The target is cysteine-rich DPF motif domain-containing protein 1 from Apocrita, possibly just one domain of it.

Target sequence: MENNKDDKRDVGGNFECSSCKLYEKFDYKGTKPPFARNILFLEDCYVMKDPFSLPNRGEVLVIGGDCSICNKQICSNCSIFYAKRFCNECLTNNVDKFPVQLITKIINTN

Starting minibinder sequence: NKYNKSERQMVKEILEEIELIMEIDPNTLSDDAKKELENMIEMLESGLVSEEVIQQLAKEFLEFMKENLPDIYDMPFQ

Backbone model:
Amino acid sequence: MENNKDDKRDVGGNFECSSCKLYEKFDYKGTKPPFARNILFLEDCYVMKDPFSLPNRGEVLVIGGDCSICNKQICSNCSIFYAKRFCNECLTNNVDKFPVQLITKIINTN
Amino acid sequence: NKYNKSERQMVKEILEEIELIMEIDPNTLSDDAKKELENMIEMLESGLVSEEVIQQLAKEFLEFMKENLPDIYDMPFQ
Repeated sequence: MENNKDDKRDVGGNFECSSCKLYEKFDYKGTKPPFARNILFLEDCYVMKDPFSLPNRGEVLVIGGDCSICNKQICSNCSIFYAKRFCNECLTNNVDKFPVQLITKIINTN
Repeated sequence: NKYNKSERQMVKEILEEIELIMEIDPNTLSDDAKKELENMIEMLESGLVSEEVIQQLAKEFLEFMKENLPDIYDMPFQ
């Protein structure tokens, strides 16, 4: 009868990186996964349970997050976290808003 | 090492971000801000802080980033 507006955060989903097209199913999106309650992420992350971990002491596998500029899903390899997560495309399109050393680091690693 | 796996993961994430901040923009941080980061590094690397203290340090580090990297942290939507 009554819809809980938080139900979608308890249900996993499909992740697709907007850059490299990595496709994964995630178990949780947020900062405090219920299957690893002792973790607090610095941002909302798309996470999977680590299948080799005990339930209440387990690590999680972080797939990625959302780009803070374009809001698209982006995997950890196609983005950088510097206070917030930014995809490489948005960093290079907004170079004037970032320290030049950060931009240089991204160009040199790619 | 006295940290369990999830504590090590959280500590590693915080330490890597601190190191990146200090590498990328050392001249915009005040001496007090640098000392605050160095104290966080020392506490986290000790392996002696409880899970609850690690979570509190994560919250303090989020506030640190809001205060010391406002141009990045508060970047407006396009």

Every structure and effect here is a computer prediction, untested by experiment.

The first candidate puts glutamate in place of the binder's Ser6 and alanine in place of Pro26. Ser6, in helix 1, hydrogen-bonds to target Asn38 and rests against Ile39, while Pro26 makes no lasting contact. This variant is predicted to bind better and becomes the reference. Glu6 keeps both partners and also reaches target Ala36 and Gly58, and the binder's Asp25 gains a hydrogen bond to target Tyr82. Longer reach may help, though Ala26 could also contribute by reshaping its loop.

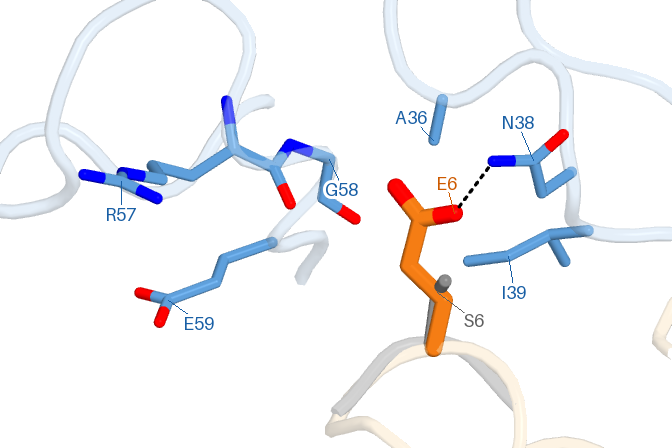
Glutamate in place of Ser6 near target Ala36, Asn38, Ile39 and Gly58, with the old side chain gray, the new one orange and the target's residues blue. Throughout, dashed lines are the polar contacts of just the one model drawn; the discussion ignores those that don't recur across predictions.

Next come leucine in place of Lys59 and tryptophan in place of Phe61, helix 3 residues that touch target Leu40 and Leu42, respectively. Predicted binding is far worse than that of the reference. Both replacements keep their partners, although binder Gln55 leaves target Leu40. Tryptophan may be too bulky here, but its effect cannot be separated from the loss of lysine.

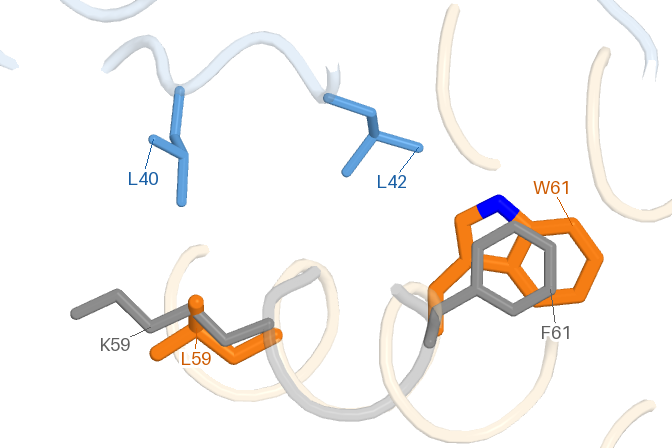
Leucine in place of Lys59 and tryptophan in place of Phe61, with target Leu40 and Leu42.

Another candidate has lysine in place of Glu51, which hydrogen-bonds to target Asn38, and threonine in place of Met65, which meets target Phe81 and Ala83. It is expected to keep the affinity of the reference, which stays unchanged. Lys51 touches Asn38 without the hydrogen bond, and the shorter Thr65 reaches only Ala83. Neither lost interaction seems essential.

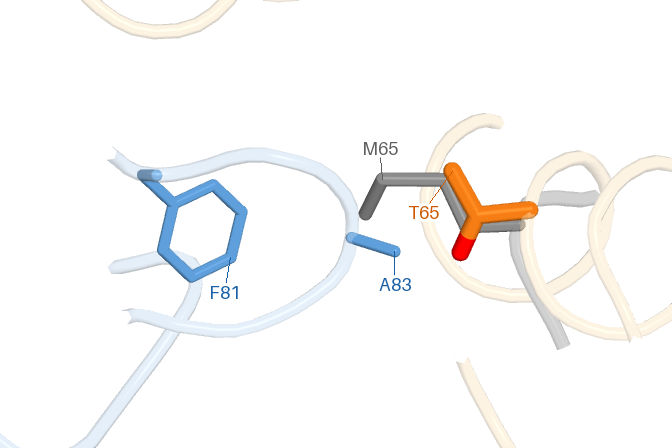
Threonine in place of Met65, with target Phe81 and Ala83.

Lysine in place of that same Met65 now accompanies glutamate in place of Asp25, the loop residue bonded to target Tyr82. In the model, this variant binds worse. Glu25 preserves the hydrogen bond, Lys65 loses Phe81, and binder Met10, Gln55 and Lys59 all leave target Leu40. Since threonine also loses Phe81, a likelier cause is the charge beside a nonpolar patch or the loosening around Leu40.

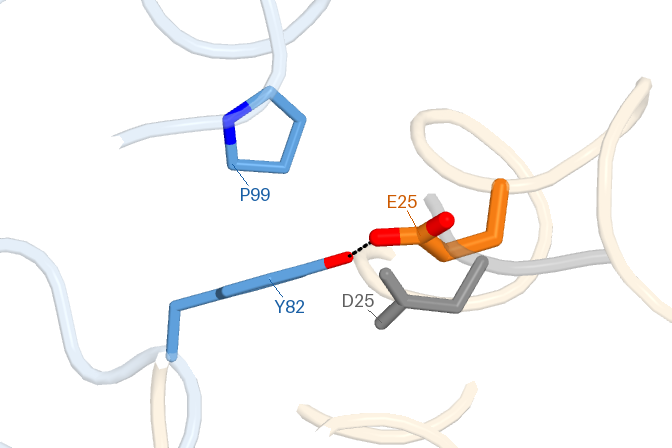
Glutamate in place of Asp25, with target Tyr82 and Pro99.

The next mutations are glutamine in place of Glu13, which only grazes target Phe41, and valine in place of Ala58, which lightly brushes target Leu40 and Leu42. Computed binding improves, and this becomes the reference. Gln13 hydrogen-bonds to the backbone of Leu40 and Leu42 and lies against Phe41 and Leu42, while Val58 settles on Leu40. Binder Gln9 also bonds to the backbone of target Val60. Unlike a carboxylate, an amide can both donate and accept hydrogen bonds, which plausibly suits this exposed backbone, and valine adds nonpolar surface.

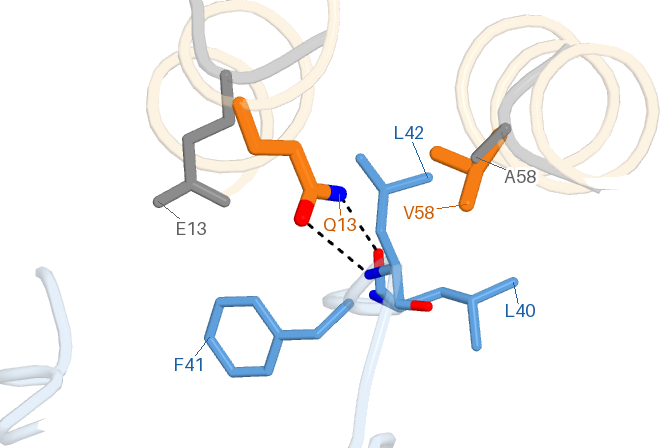
Glutamine in place of Glu13 and valine in place of Ala58, with target Leu40, Phe41 and Leu42.

Phenylalanine in place of Leu62, which sits against target Leu42, is paired with aspartate in place of Gln78, which skims target Ile69 and Lys97. The variant is predicted to lose affinity. Phe62 hardly meets Leu42, Asp78 has no stable partner, and binder Gln13 loses its backbone hydrogen bonds. That indirect loss may matter more than either local change.

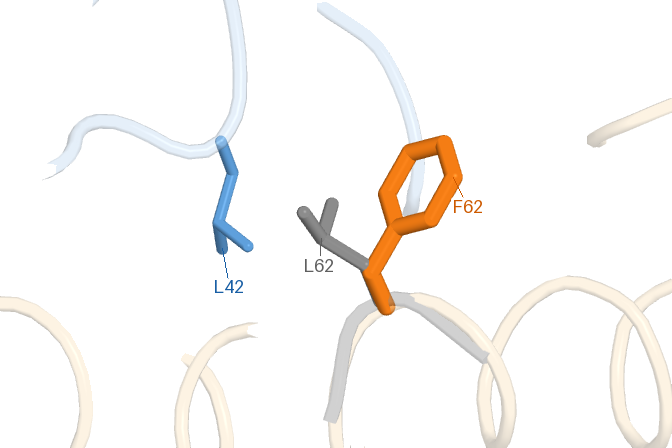
Phenylalanine in place of Leu62, with target Leu42.

The following candidate has glutamine in place of Lys5, which touches target Glu59, and alanine in place of Gln13, the partner of the target's Leu40 to Leu42 backbone. The model has it binding worse. Gln5 gains a hydrogen bond to the Glu59 backbone, but Ala13 makes no sustained contact. Removing the amide at 13 is the likelier cause.

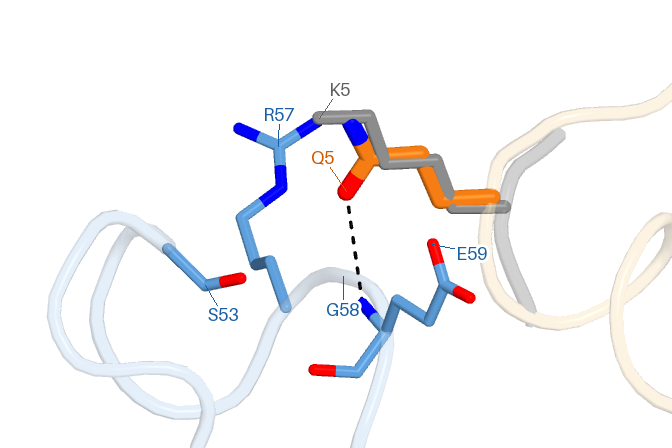
Glutamine in place of Lys5, with target Arg57, Gly58 and Glu59.

Valine in place of Ile24 comes with leucine in place of Phe61. Ile24, in helix 1, nestles among target Tyr82, Pro99, Gln101 and Leu102, and Phe61 touches target Leu42. Predicted binding is better than that of the reference, so both mutations carry forward. The smaller residues keep the same partners, while binder Glu17 gains contact with Leu42 and Gln55 returns to Leu40. Less bulk may let the helices seat more closely, consistent with the earlier tryptophan result, though neither mutation is tested alone.

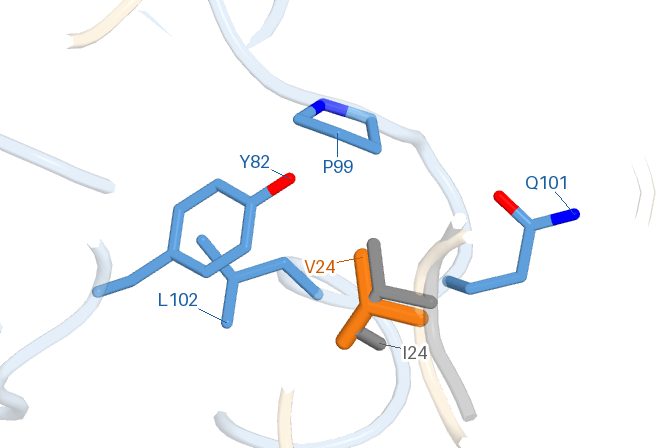
Valine in place of Ile24, with target Tyr82, Pro99, Gln101 and Leu102.

Next are aspartate in place of Glu6, which contacts target Ala36, Asn38 and Ile39, and glutamine in place of Asn27, which grazes target Gln101. Predicted affinity holds level, and the reference stays. Asp6 still touches Asn38 and Ile39 but gives up Ala36 and the hydrogen bond to Asn38, and Gln27 finds no partner. Glutamate's full reach appears dispensable here.

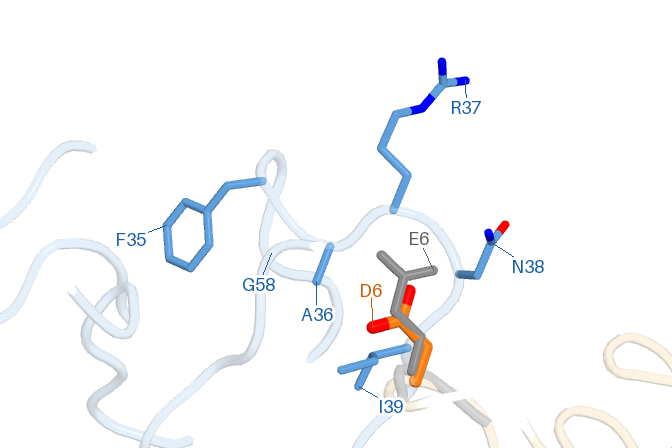
Aspartate in place of Glu6, with target Ala36, Asn38 and Ile39.

Near the binder's N-terminus, a candidate puts asparagine in place of Lys2, which has no regular contact, and proline in place of Lys5, which touches target Arg57 and forms a salt bridge with Glu59. It binds about the same in the model. Asn2 stays free, and Pro5 rests on target Gly58 and Glu59. An exposed salt bridge is often worth little, and proline is usually tolerated at the start of a helix.

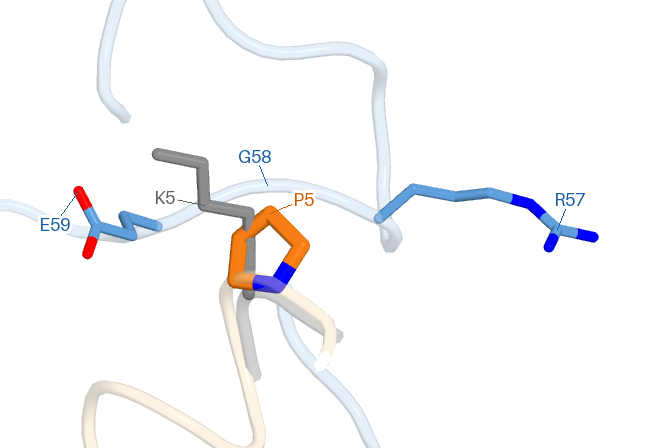
Proline in place of Lys5, with target Arg57, Gly58 and Glu59.

Alanine in place of Glu17 is combined with asparagine in place of Asp25. Glu17 touches target Leu42 and Phe81 and hydrogen-bonds to the Ala83 backbone, while Asp25 bonds to target Tyr82. Computed binding is on par with that of the reference. Ala17 retains only Phe81, and Asn25 keeps the hydrogen bond. Neither position seems to require a negative charge.

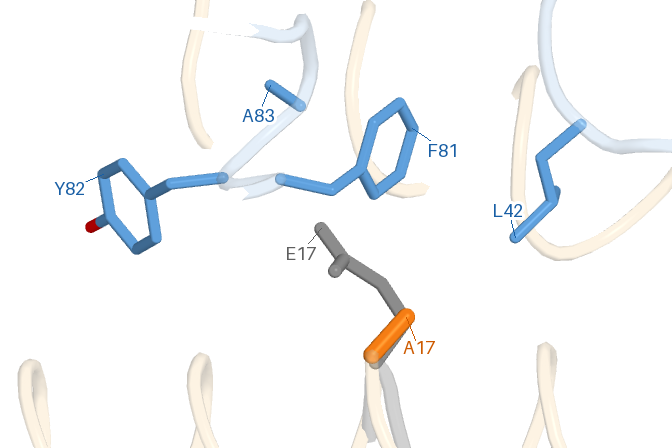
Alanine in place of Glu17, with target Leu42, Phe81 and Ala83.

Then come aspartate in place of Glu51, bonded to target Asn38, and valine in place of Ile72, which lies in helix 4 against target Tyr82, Ala83, Phe86 and Phe98. The variant is expected to match the reference in affinity. Asp51 keeps the hydrogen bond, and Val72 loses only Ala83. Retaining all the aromatic neighbors probably suffices.

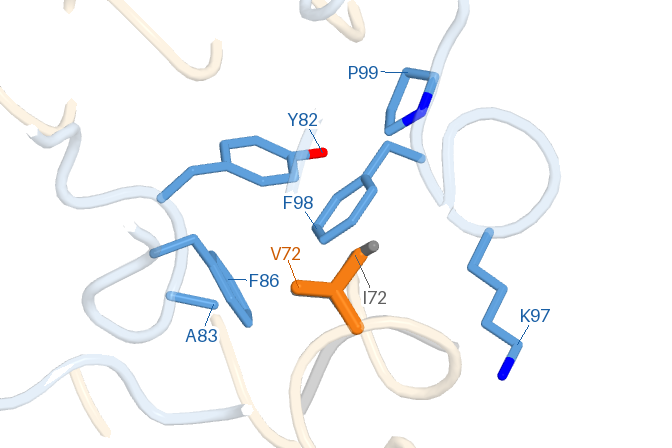
Valine in place of Ile72, with target Tyr82, Ala83, Phe86 and Phe98.

Aspartate in place of Glu6, beside target Ala36, Asn38 and Ile39, returns with phenylalanine in place of Glu23, which forms a salt bridge with target Lys105. The prediction is for similar binding. Asp6 behaves as before, and Phe23 lies against target Gln101 and Lys105. Contact with their carbon chains may compensate for the lost charge pair.

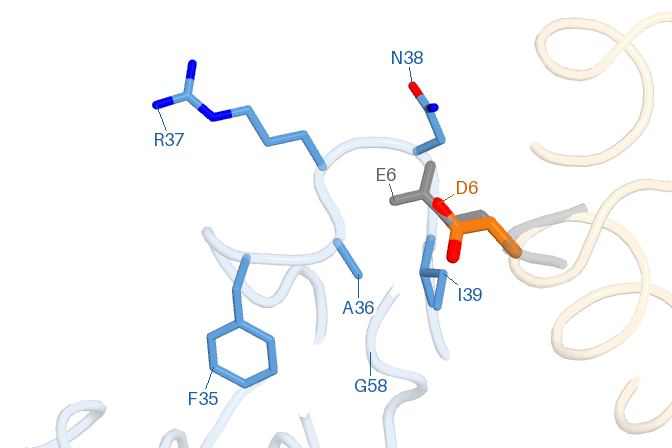
Aspartate in place of Glu6, with target Ala36, Asn38 and Ile39.

Another candidate has glycine in place of Glu17, beside target Leu42, Phe81 and Ala83, and leucine in place of Ile72, in the target's aromatic cluster. Predicted binding falls below that of the reference. Gly17 loses its contacts and Leu72 loses Phe86, while a hydrogen bond to target Lys84 shifts from the backbone of binder Tyr73 to that of Leu72. Since alanine and valine are tolerated at these sites, glycine may weaken helix 1, or leucine's different branching may fit poorly.

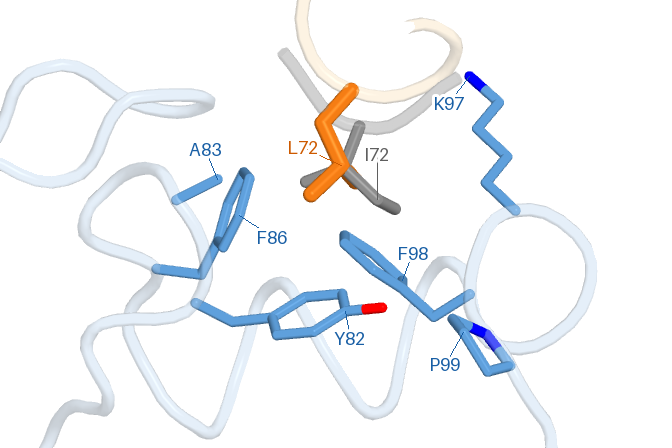
Leucine in place of Ile72, with target Tyr82, Ala83, Phe86 and Phe98.

Glutamate in place of Leu62, against target Leu42, goes with threonine in place of Leu69, a loop residue against target Tyr82. This variant is predicted to lose a great deal of affinity. Glu62 scarcely reaches Leu42, Thr69 still touches Tyr82, and binder Gln13 loses its bond to the target's Leu40 backbone. Both mutations make a nonpolar contact polar, and a charge beside Leu42 may be especially costly.

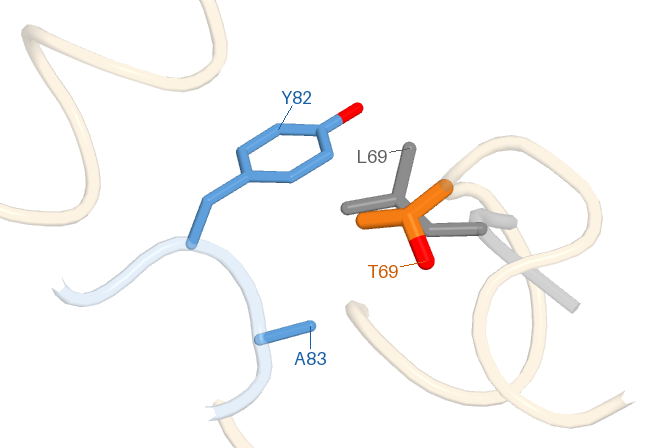
Threonine in place of Leu69, with target Tyr82 and Ala83.

Next are tryptophan in place of Gln9 and tyrosine in place of Gln55. Gln9 touches target Ile39 and hydrogen-bonds to the Val60 backbone, while Gln55 touches target Leu40 and bonds to the Asn38 backbone. The model indicates weaker binding. Trp9 spreads over target Ile39, Phe41 and Val62, and Tyr55 stays on Leu40, but both hydrogen bonds disappear. Added aromatic surface apparently fails to replace them.

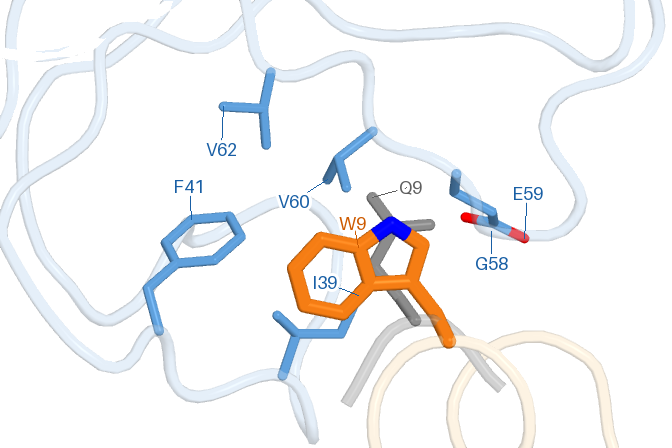
Tryptophan in place of Gln9, with target Ile39, Phe41, Val60 and Val62.

Serine in place of Asp25, bonded to target Tyr82, is tried with phenylalanine in place of Leu62, against target Leu42. Predicted binding is comparable to that of the reference. Ser25 keeps the hydrogen bond, and Phe62 again makes only glancing contact. This time binder Gln13 keeps its backbone bonds, so the earlier decline cannot simply be blamed on phenylalanine.

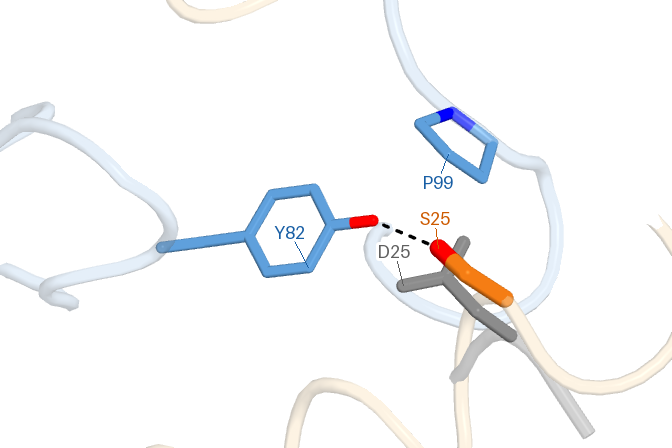
Serine in place of Asp25, with target Tyr82 and Pro99.

The best design is the standing reference, carrying Glu6, Gln13, Val24, Ala26, Val58 and Leu61. It is predicted to bind far better than the starting design, with a confidently modeled interface.

Final sequence: NKYNKEERQMVKQILEEIELIMEVDANTLSDDAKKELENMIEMLESGLVSEEVIQQLVKELLEFMKENLPDIYDMPFQ

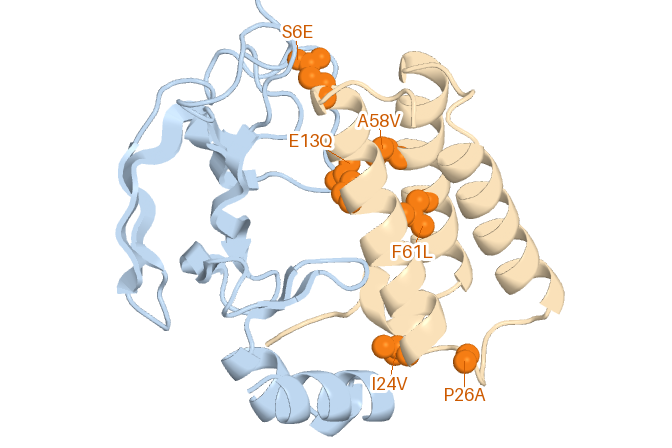
The whole final complex, with the target pale blue, the binder pale orange and the side chains that differ from the start as orange spheres.

The predictions favor a binder that engages two regions of this target, although the paired mutations leave individual preferences tentative. Along the target's Asn38 to Leu42 loop and nearby Val60, they favor amides that bond to exposed backbone, chiefly Gln13, supported by Gln9 and Gln55. Moderately sized nonpolar side chains at binder positions 58, 61 and 62 cover target Leu40 and Leu42. Around target Tyr82, Phe86 and Phe98, they favor valine at 24, leucine at 69, isoleucine or valine at 72, and a hydrogen-bonding side chain at 25. Binder positions 5, 6, 23 and 51 allow more variety. Changes to avoid, each seen in a candidate predicted to bind worse, include charge at 62 or 65, tryptophan at 61, leucine at 59 or 72, threonine at 69, glycine at 17, and trading the backbone-binding glutamines for alanine or aromatic rings.